Interviewer: What surface does this antibody Fv cover on its target, a quinol monooxygenase from Actinomycetes?

The target sequence is: MATIVSATWIAIEGHEGTVAESLQSLVEATHAEPGNLVYEVYVDDAEPRVFRIFEKYVDDDAFQAHIDSPHFSEYGTLGAIPHLEGRERRTFRAL

The starting binder is: VH: EVQLVESGGGLVQPGRSLRLSCAASGFTFSENPMHWVRQAPGKGLEWVSGIGASGKRIDYADSVKGRFTISRDNAKNSLYLQMNSLRAEDTALYYCAKPSFEKGPPPSITFYWGQGTLVTVSS VL: DIQMTQSPSSLSASVGDRVTITCRASQSVDNDLNWFQHKPGKAPKLLIYGASTLQSGVPSRFSGSGSGTDFTLTISSLQPEDFATYYCQQYFNFLRLTFGQGTKLEIK

Here is the predicted structure of the unmutated complex.
Amino acid sequence: MATIVSATWIAIEGHEGTVAESLQSLVEATHAEPGNLVYEVYVDDAEPRVFRIFEKYVDDDAFQAHIDSPHFSEYGTLGAIPHLEGRERRTFRAL
Amino acid sequence: EVQLVESGGGLVQPGRSLRLSCAASGFTFSENPMHWVRQAPGKGLEWVSGIGASGKRIDYADSVKGRFTISRDNAKNSLYLQMNSLRAEDTALYYCAKPSFEKGPPPSITFYWGQGTLVTVSS
Amino acid sequence: DIQMTQSPSSLSASVGDRVTITCRASQSVDNDLNWFQHKPGKAPKLLIYGASTLQSGVPSRFSGSGSGTDFTLTISSLQPEDFATYYCQQYFNFLRLTFGQGTKLEIK
Repeated sequence: MATIVSATWIAIEGHEGTVAESLQSLVEATHAEPGNLVYEVYVDDAEPRVFRIFEKYVDDDAFQAHIDSPHFSEYGTLGAIPHLEGRERRTFRAL
Repeated sequence: EVQLVESGGGLVQPGRSLRLSCAASGFTFSENPMHWVRQAPGKGLEWVSGIGASGKRIDYADSVKGRFTISRDNAKNSLYLQMNSLRAEDTALYYCAKPSFEKGPPPSITFYWGQGTLVTVSS
Repeated sequence: DIQMTQSPSSLSASVGDRVTITCRASQSVDNDLNWFQHKPGKAPKLLIYGASTLQSGVPSRFSGSGSGTDFTLTISSLQPEDFATYYCQQYFNFLRLTFGQGTKLEIK
């Protein structure tokens, strides 16, 4: 039962580069997780402060393991999140 | 040291307007989202409005949308709340609040609060 | 928007009692959950941040637990100064600062 996540991170104006660097590191580290199936980050063409994150995990426990990981702490929580002024996250199940 | 000082509260009649100010110091104001939170007598804390660091992202509680306008002046390190068409239920202590990132463990976002400014809406 | 539901809305307890207050979020807020104590005429006082981290200067009888959607504040041995209203609070999306409706703790 796959867990699908769609997230949006909105950087503080002028902090886009810092958020992008942290996300690039987070992408690389997340691909090494045994339970991660997809982790892709996109930048909005019209709004360079807006990052869209598409994620897929084998189950809810695998998603929780991602959130609890050292690399999420380093690159997400400590690296990017202090530089955000917007964050949305929704979870889905495959039809 | 982070300081948030609210002012501009007072006694006003229903239907009138009032403008609240919050003077900020001890942090980089222009890089911080800011908020107004109120507490009516005998009631819980209610978020009123928030504004992003640059002033571009703004949101309001349904109870005040269309009547209140949040704004900021980053050159003056000041946050404002323009309150129009005031009602008796707007009577409250109004706080200015800012987020603060805490490294943890676990990392989280906490808040600094001012002491509040009292608005009383009464005939 | 993320809704926060506290339970109970009020409770009566005696000095020395163990008290548990719960908070449920309508969607996961990870560990981004704070607990505040509020007494009339004073600014809210931070007790717990990051769901479980005790703020400096707060007595160790206070503790927090939980993650995701379900959170608990515990007072292990209630003291006279602990009679107050308690709020959970989240800020996951950086725009709305959302509080639970509060739990009023009164002396029995």

Designer: It covers a patch of strands and neighboring loops and helix, mixing hydrophobic and charged side chains with exposed backbone. All structures and binding effects here are computed, not measured. HC and LC mark the binder's heavy and light chains, each numbered sequentially; unmarked residues are the target's.

Interviewer: The first design pairs HC R57N with HC F101S. What happens?

Designer: HC R57 rests against I10 and E85 and hydrogen-bonds to the E85 backbone, while HC F101 covers L78 and P82. The predicted effect is strongly negative. No reliable pose emerges, perhaps because shorter side chains weaken two contact sites together.

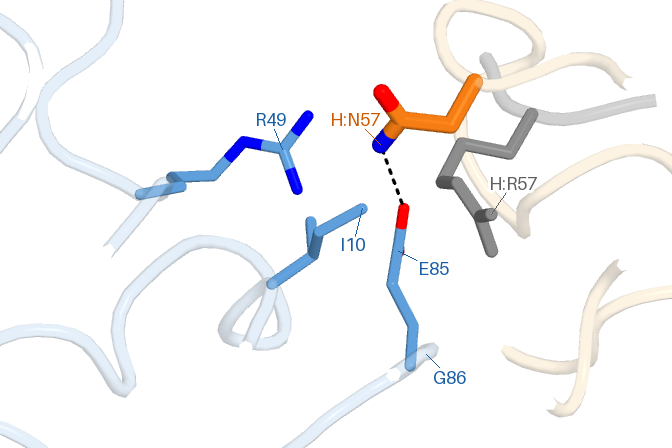
HC R57N is shown near I10, R49, E85 and G86, with the old side chain gray, the new one orange and target residues blue. Each close-up shows one of several predicted models, with close polar atoms joined by dashes; a bond that most other predictions lack is treated as absent in the text.

Interviewer: What about HC A53V, HC K56R and LC D30R?

Designer: HC A53 hydrogen-bonds through its backbone to E85, while HC K56 and LC D30 form salt bridges with E13 and R89, respectively. The prediction is sharply negative, and the pose uncertain. Placing arginine opposite R89 may turn attraction into repulsion.

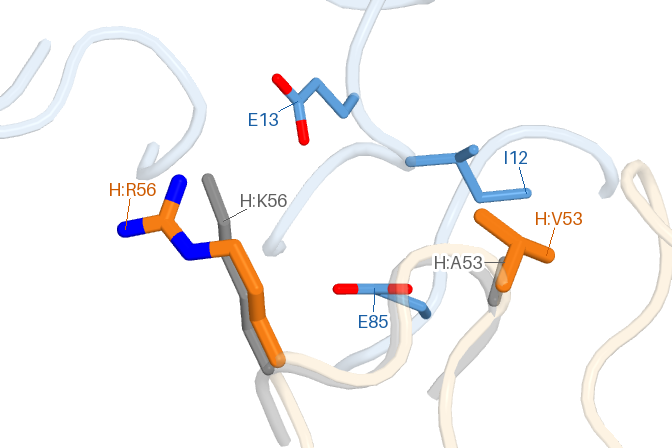
HC A53V and HC K56R are overlaid on the earlier pose beside I12, E13 and E85.

Interviewer: And LC T53S with LC F94P?

Designer: The threonine has no steady contact, and the phenylalanine lies along L84 through R87. The predicted effect is positive, making this the running best. Proline keeps those contacts and serine grazes L78. The binder shifts, gaining contacts with I12, H15 and I67 but losing others, including the E13 salt bridge. Proline may stiffen its loop favorably, though neither replacement is tested alone.

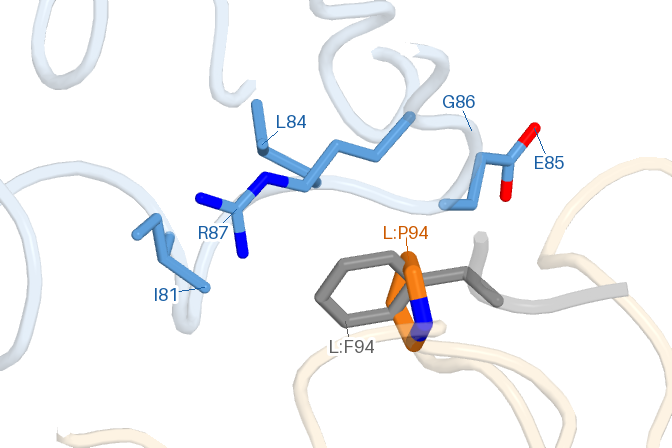
LC F94P is shown with I81 and L84 through R87.

Interviewer: From there, what do HC G52L, HC F101S and LC Y49I do?

Designer: The glycine brushes E85, the phenylalanine meets P82, and the framework tyrosine meets L78. The predicted effect is large and negative. Leucine contacts E85, serine hydrogen-bonds to the P82 backbone, and isoleucine retains L78. However, the H15 hydrogen bond disappears, as does HC R57's packing against E85, possibly through crowding by leucine.

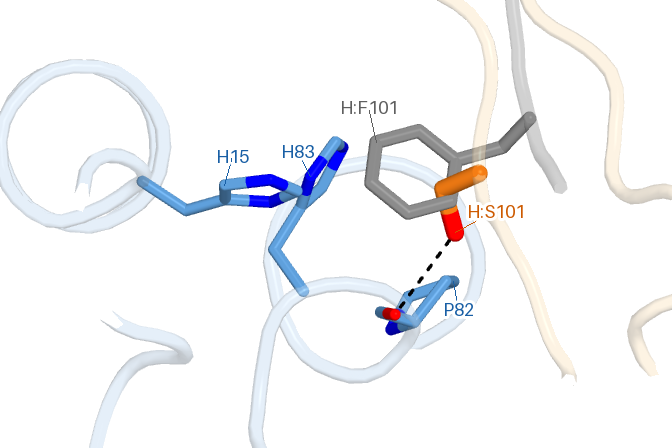
HC F101S appears beside H15, P82 and H83.

Interviewer: How do HC P33I and LC N31D fare?

Designer: The proline sits against I12, and the asparagine hydrogen-bonds to the I67 backbone. The predicted effect is about neutral, so neither is kept. In a shifted pose, isoleucine reaches E85 and aspartate has no steady partner. New bonds to E13 may offset losses at H15, L78 and I81.

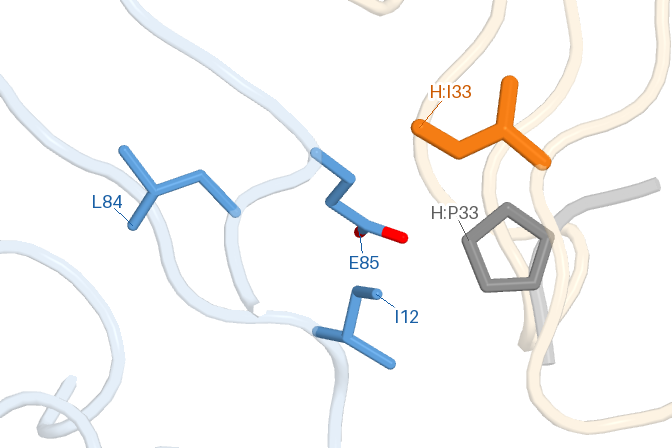
HC P33I is drawn with I12, L84 and E85.

Interviewer: What follows from HC G52H with HC F101V?

Designer: These replace the glycine beside E85 and the ring against P82. The prediction comes out strongly negative, with no dependable pose. Histidine may need more room than the glycine site offers.

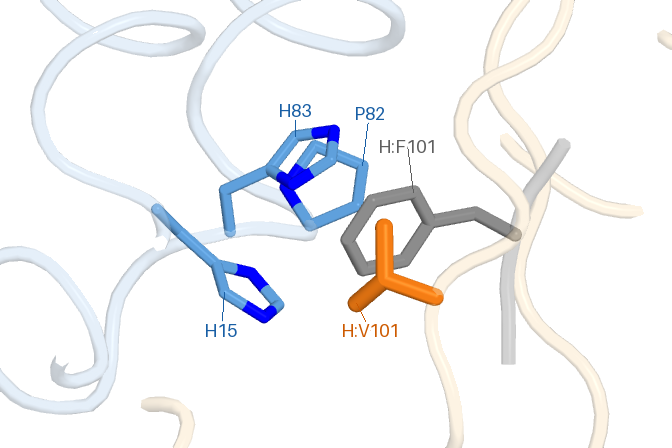
HC F101V is shown near H15, P82 and H83.

Interviewer: Suppose the replacements are HC R57Y, HC F101Y and LC V29I?

Designer: The arginine holds I10 and E85, the phenylalanine touches P82, and the valine has no steady contact. Their predicted effect is heavily negative. The binder moves: HC Y57 lands on E74, L78 and G79, HC Y101 only skims S73 and T77, and LC I29 remains unengaged. Losing arginine's bond to the E85 backbone may release the original pose.

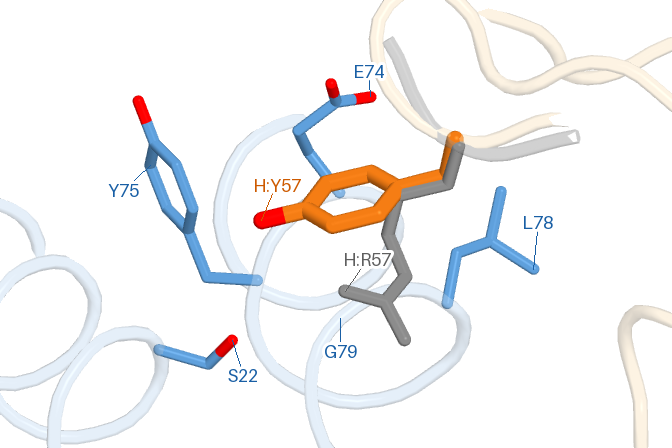
HC R57Y appears near E74, L78 and G79, with the old binder overlaid on the new pose.

Interviewer: What about HC G52Y, HC F101I and HC K103Y?

Designer: Beforehand, glycine grazes E85, phenylalanine meets P82, and lysine forms a salt bridge with E21. A strongly negative effect is predicted. The pose is unresolved, but crowding near E85 and losing the charge pair are plausible causes.

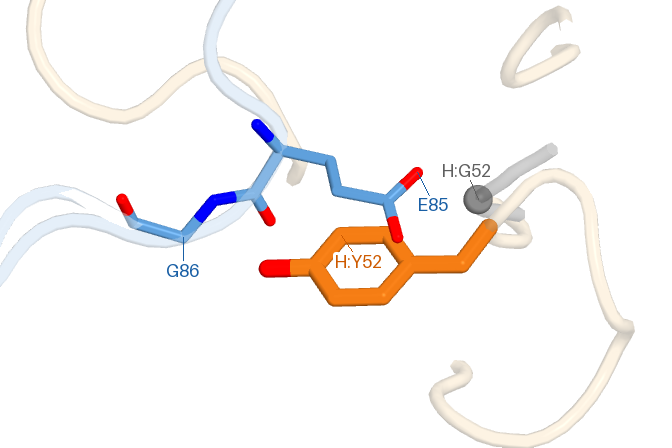
HC G52Y is overlaid on the earlier pose beside E85 and G86.

Interviewer: And HC E31R with HC P99L?

Designer: The glutamate's backbone hydrogen-bonds to H15, while the proline has no steady target contact. The prediction is positive, and both enter the running best. Arginine keeps that bond and adds one to the G14 backbone. HC F101 regains L78, and LC N93 takes over G86 and R87 from LC P94. Arginine may suit the nearby acidic E13; leucine has no steady contact, so any contribution is probably indirect.

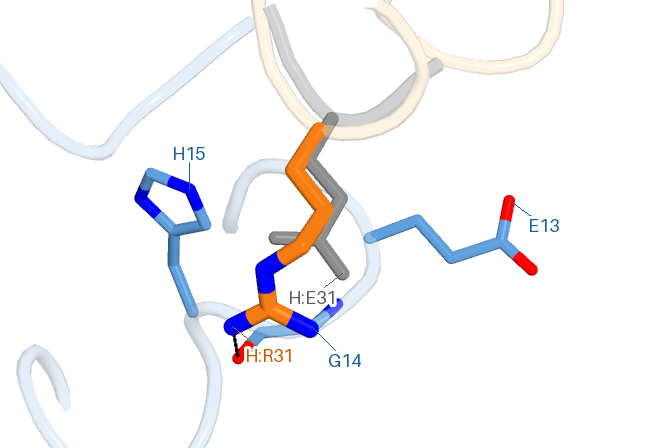
HC E31R is shown with E13, G14 and H15.

Interviewer: How does a design with HC A53R and HC P107W compare?

Designer: The alanine's backbone bonds to E85, and the proline rests on L78. The predicted effect is steeply negative. Yet arginine contacts I12 and E13, hydrogen-bonding to the latter's backbone, and tryptophan covers E74 and L78. These gains do not explain the result, though giving up the E85 bond may matter.

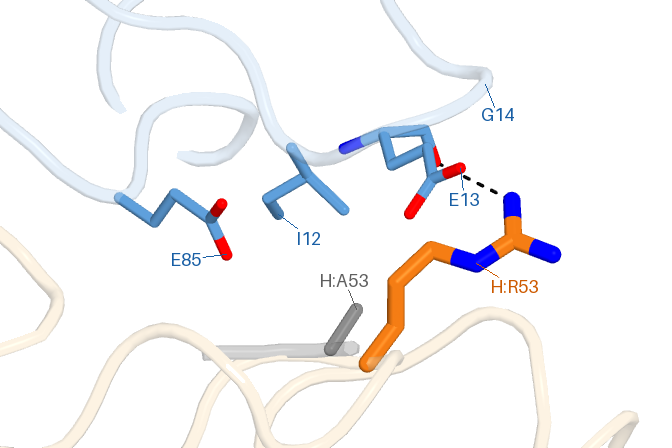
HC A53R appears among I12, E13, G14 and E85.

Interviewer: What happens with LC F92A and LC L95A?

Designer: The phenylalanine lies against R87 and R89, its backbone bonding to R87, and the leucine touches E85. Here the prediction is strongly negative, without a trustworthy pose. Two methyl groups probably cannot replace that packing along the strand.

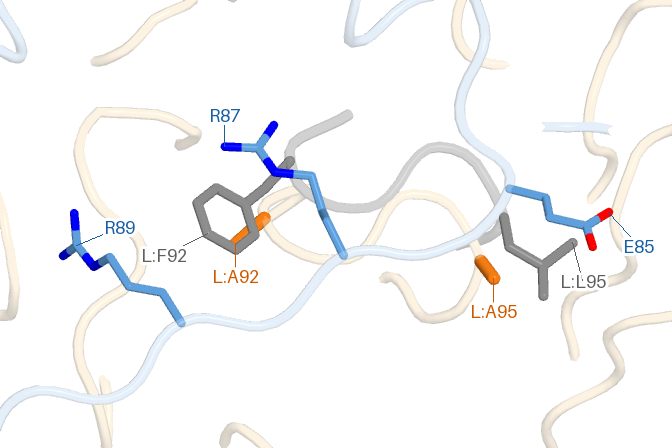
LC F92A and LC L95A are drawn with E85, R87 and R89.

Interviewer: What about HC F101N, LC N31G and LC D32N?

Designer: HC F101 now spans L78, G79, P82 and H83. LC N31 bonds to the I67 backbone and touches T77, while LC D32 touches I81 and pairs with R87. The predicted effect is positive, so all three join the running best. HC N101 hydrogen-bonds to H83 and the L78 backbone while still contacting P82. LC G31 grazes T77, and LC N32 keeps I81 without the salt bridge. The new hydrogen bonds may outweigh those losses, but credit belongs to the combination.

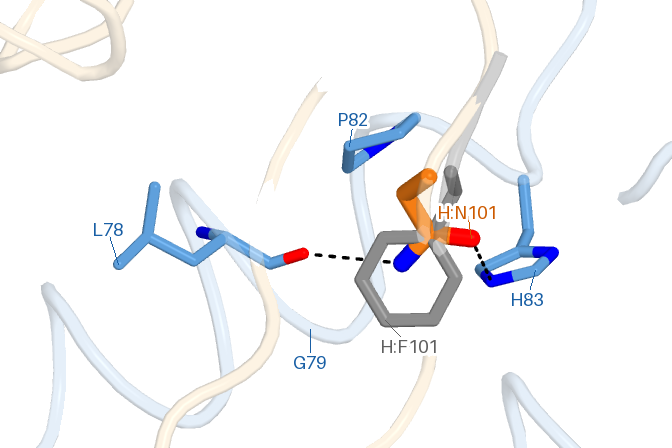
HC F101N is shown with L78, G79, P82 and H83.

Interviewer: And HC S54R, HC R57Y and LC N32V?

Designer: Serine brushes E13, arginine holds I10 and E85, and asparagine meets I81. The computed effect is sharply negative, leaving no clear pose. Removing the arginine is again a plausible cause.

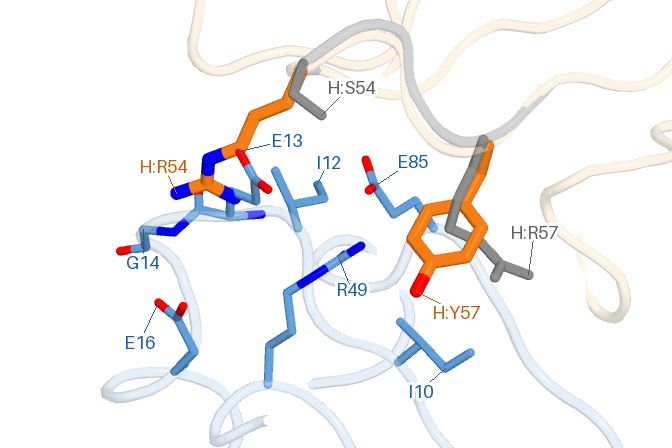
HC R57Y and HC S54R are overlaid on the earlier pose near I10, E13 and E85.

Interviewer: How does HC R57Y fare alongside LC D30L?

Designer: The arginine has those same contacts; the aspartate touches I67 and F72 and forms salt bridges with R87 and R89. A large negative effect is predicted, with no reliable placement. Leucine cannot pair with those charges, which may compound the loss at E85.

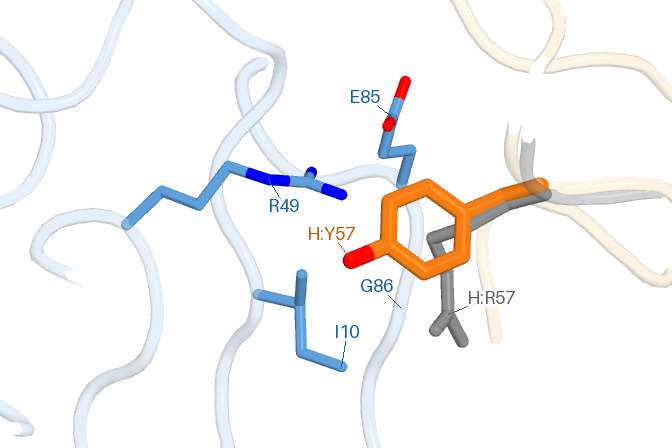
HC R57Y is overlaid on the earlier pose beside I10, R49, E85 and G86.

Interviewer: What do HC R31L and LC G50F do?

Designer: The arginine's backbone bonds to H15, and the glycine skims T77 and L78. The prediction is strongly negative, and the pose uncertain. Leucine could preserve a backbone bond, so lost charge or phenylalanine crowding the helix seems a likelier explanation.

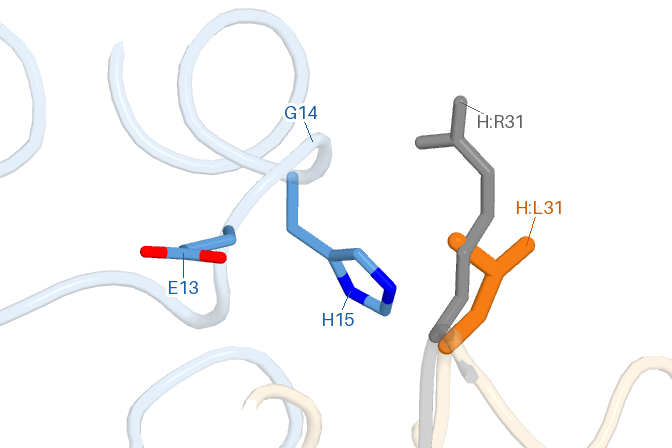
HC R31L is overlaid on the earlier pose near E13, G14 and H15.

Interviewer: Which design is best overall?

Designer: The one carrying HC E31R, HC P99L, HC F101N, LC N31G, LC D32N, LC T53S and LC F94P. Relative to the start, the predicted effect is strongly positive, and the interface is confidently modelled.

Its sequence is: VH: EVQLVESGGGLVQPGRSLRLSCAASGFTFSRNPMHWVRQAPGKGLEWVSGIGASGKRIDYADSVKGRFTISRDNAKNSLYLQMNSLRAEDTALYYCAKLSNEKGPPPSITFYWGQGTLVTVSS VL: DIQMTQSPSSLSASVGDRVTITCRASQSVDGNLNWFQHKPGKAPKLLIYGASSLQSGVPSRFSGSGSGTDFTLTISSLQPEDFATYYCQQYFNPLRLTFGQGTKLEIK

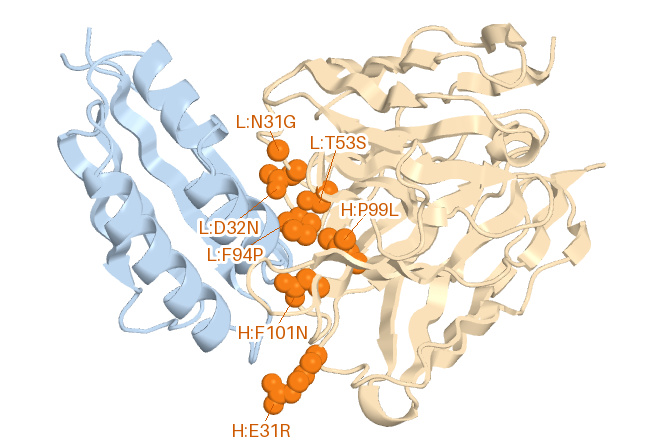
The whole final complex shows the target in pale blue, the binder in pale orange and changed side chains as orange spheres.

Interviewer: What does this target want from a binder?

Designer: The predictions favor holding the strand from E85 to R89: HC A53 and HC R57 supply hydrogen bonds, LC F92 and LC L95 supply hydrophobic packing, and acidic LC D30 faces the arginines. Nearby, they favor compact LC P94 against I81 and L84, polar HC N101 between L78 and H83, and basic HC R31 beside H15.

They disfavor designs that remove HC R57 or LC D30, trim the strand's hydrophobic partners, or add bulk at HC G52, HC A53 or LC G50. Because every design combines replacements, each preference remains an inference.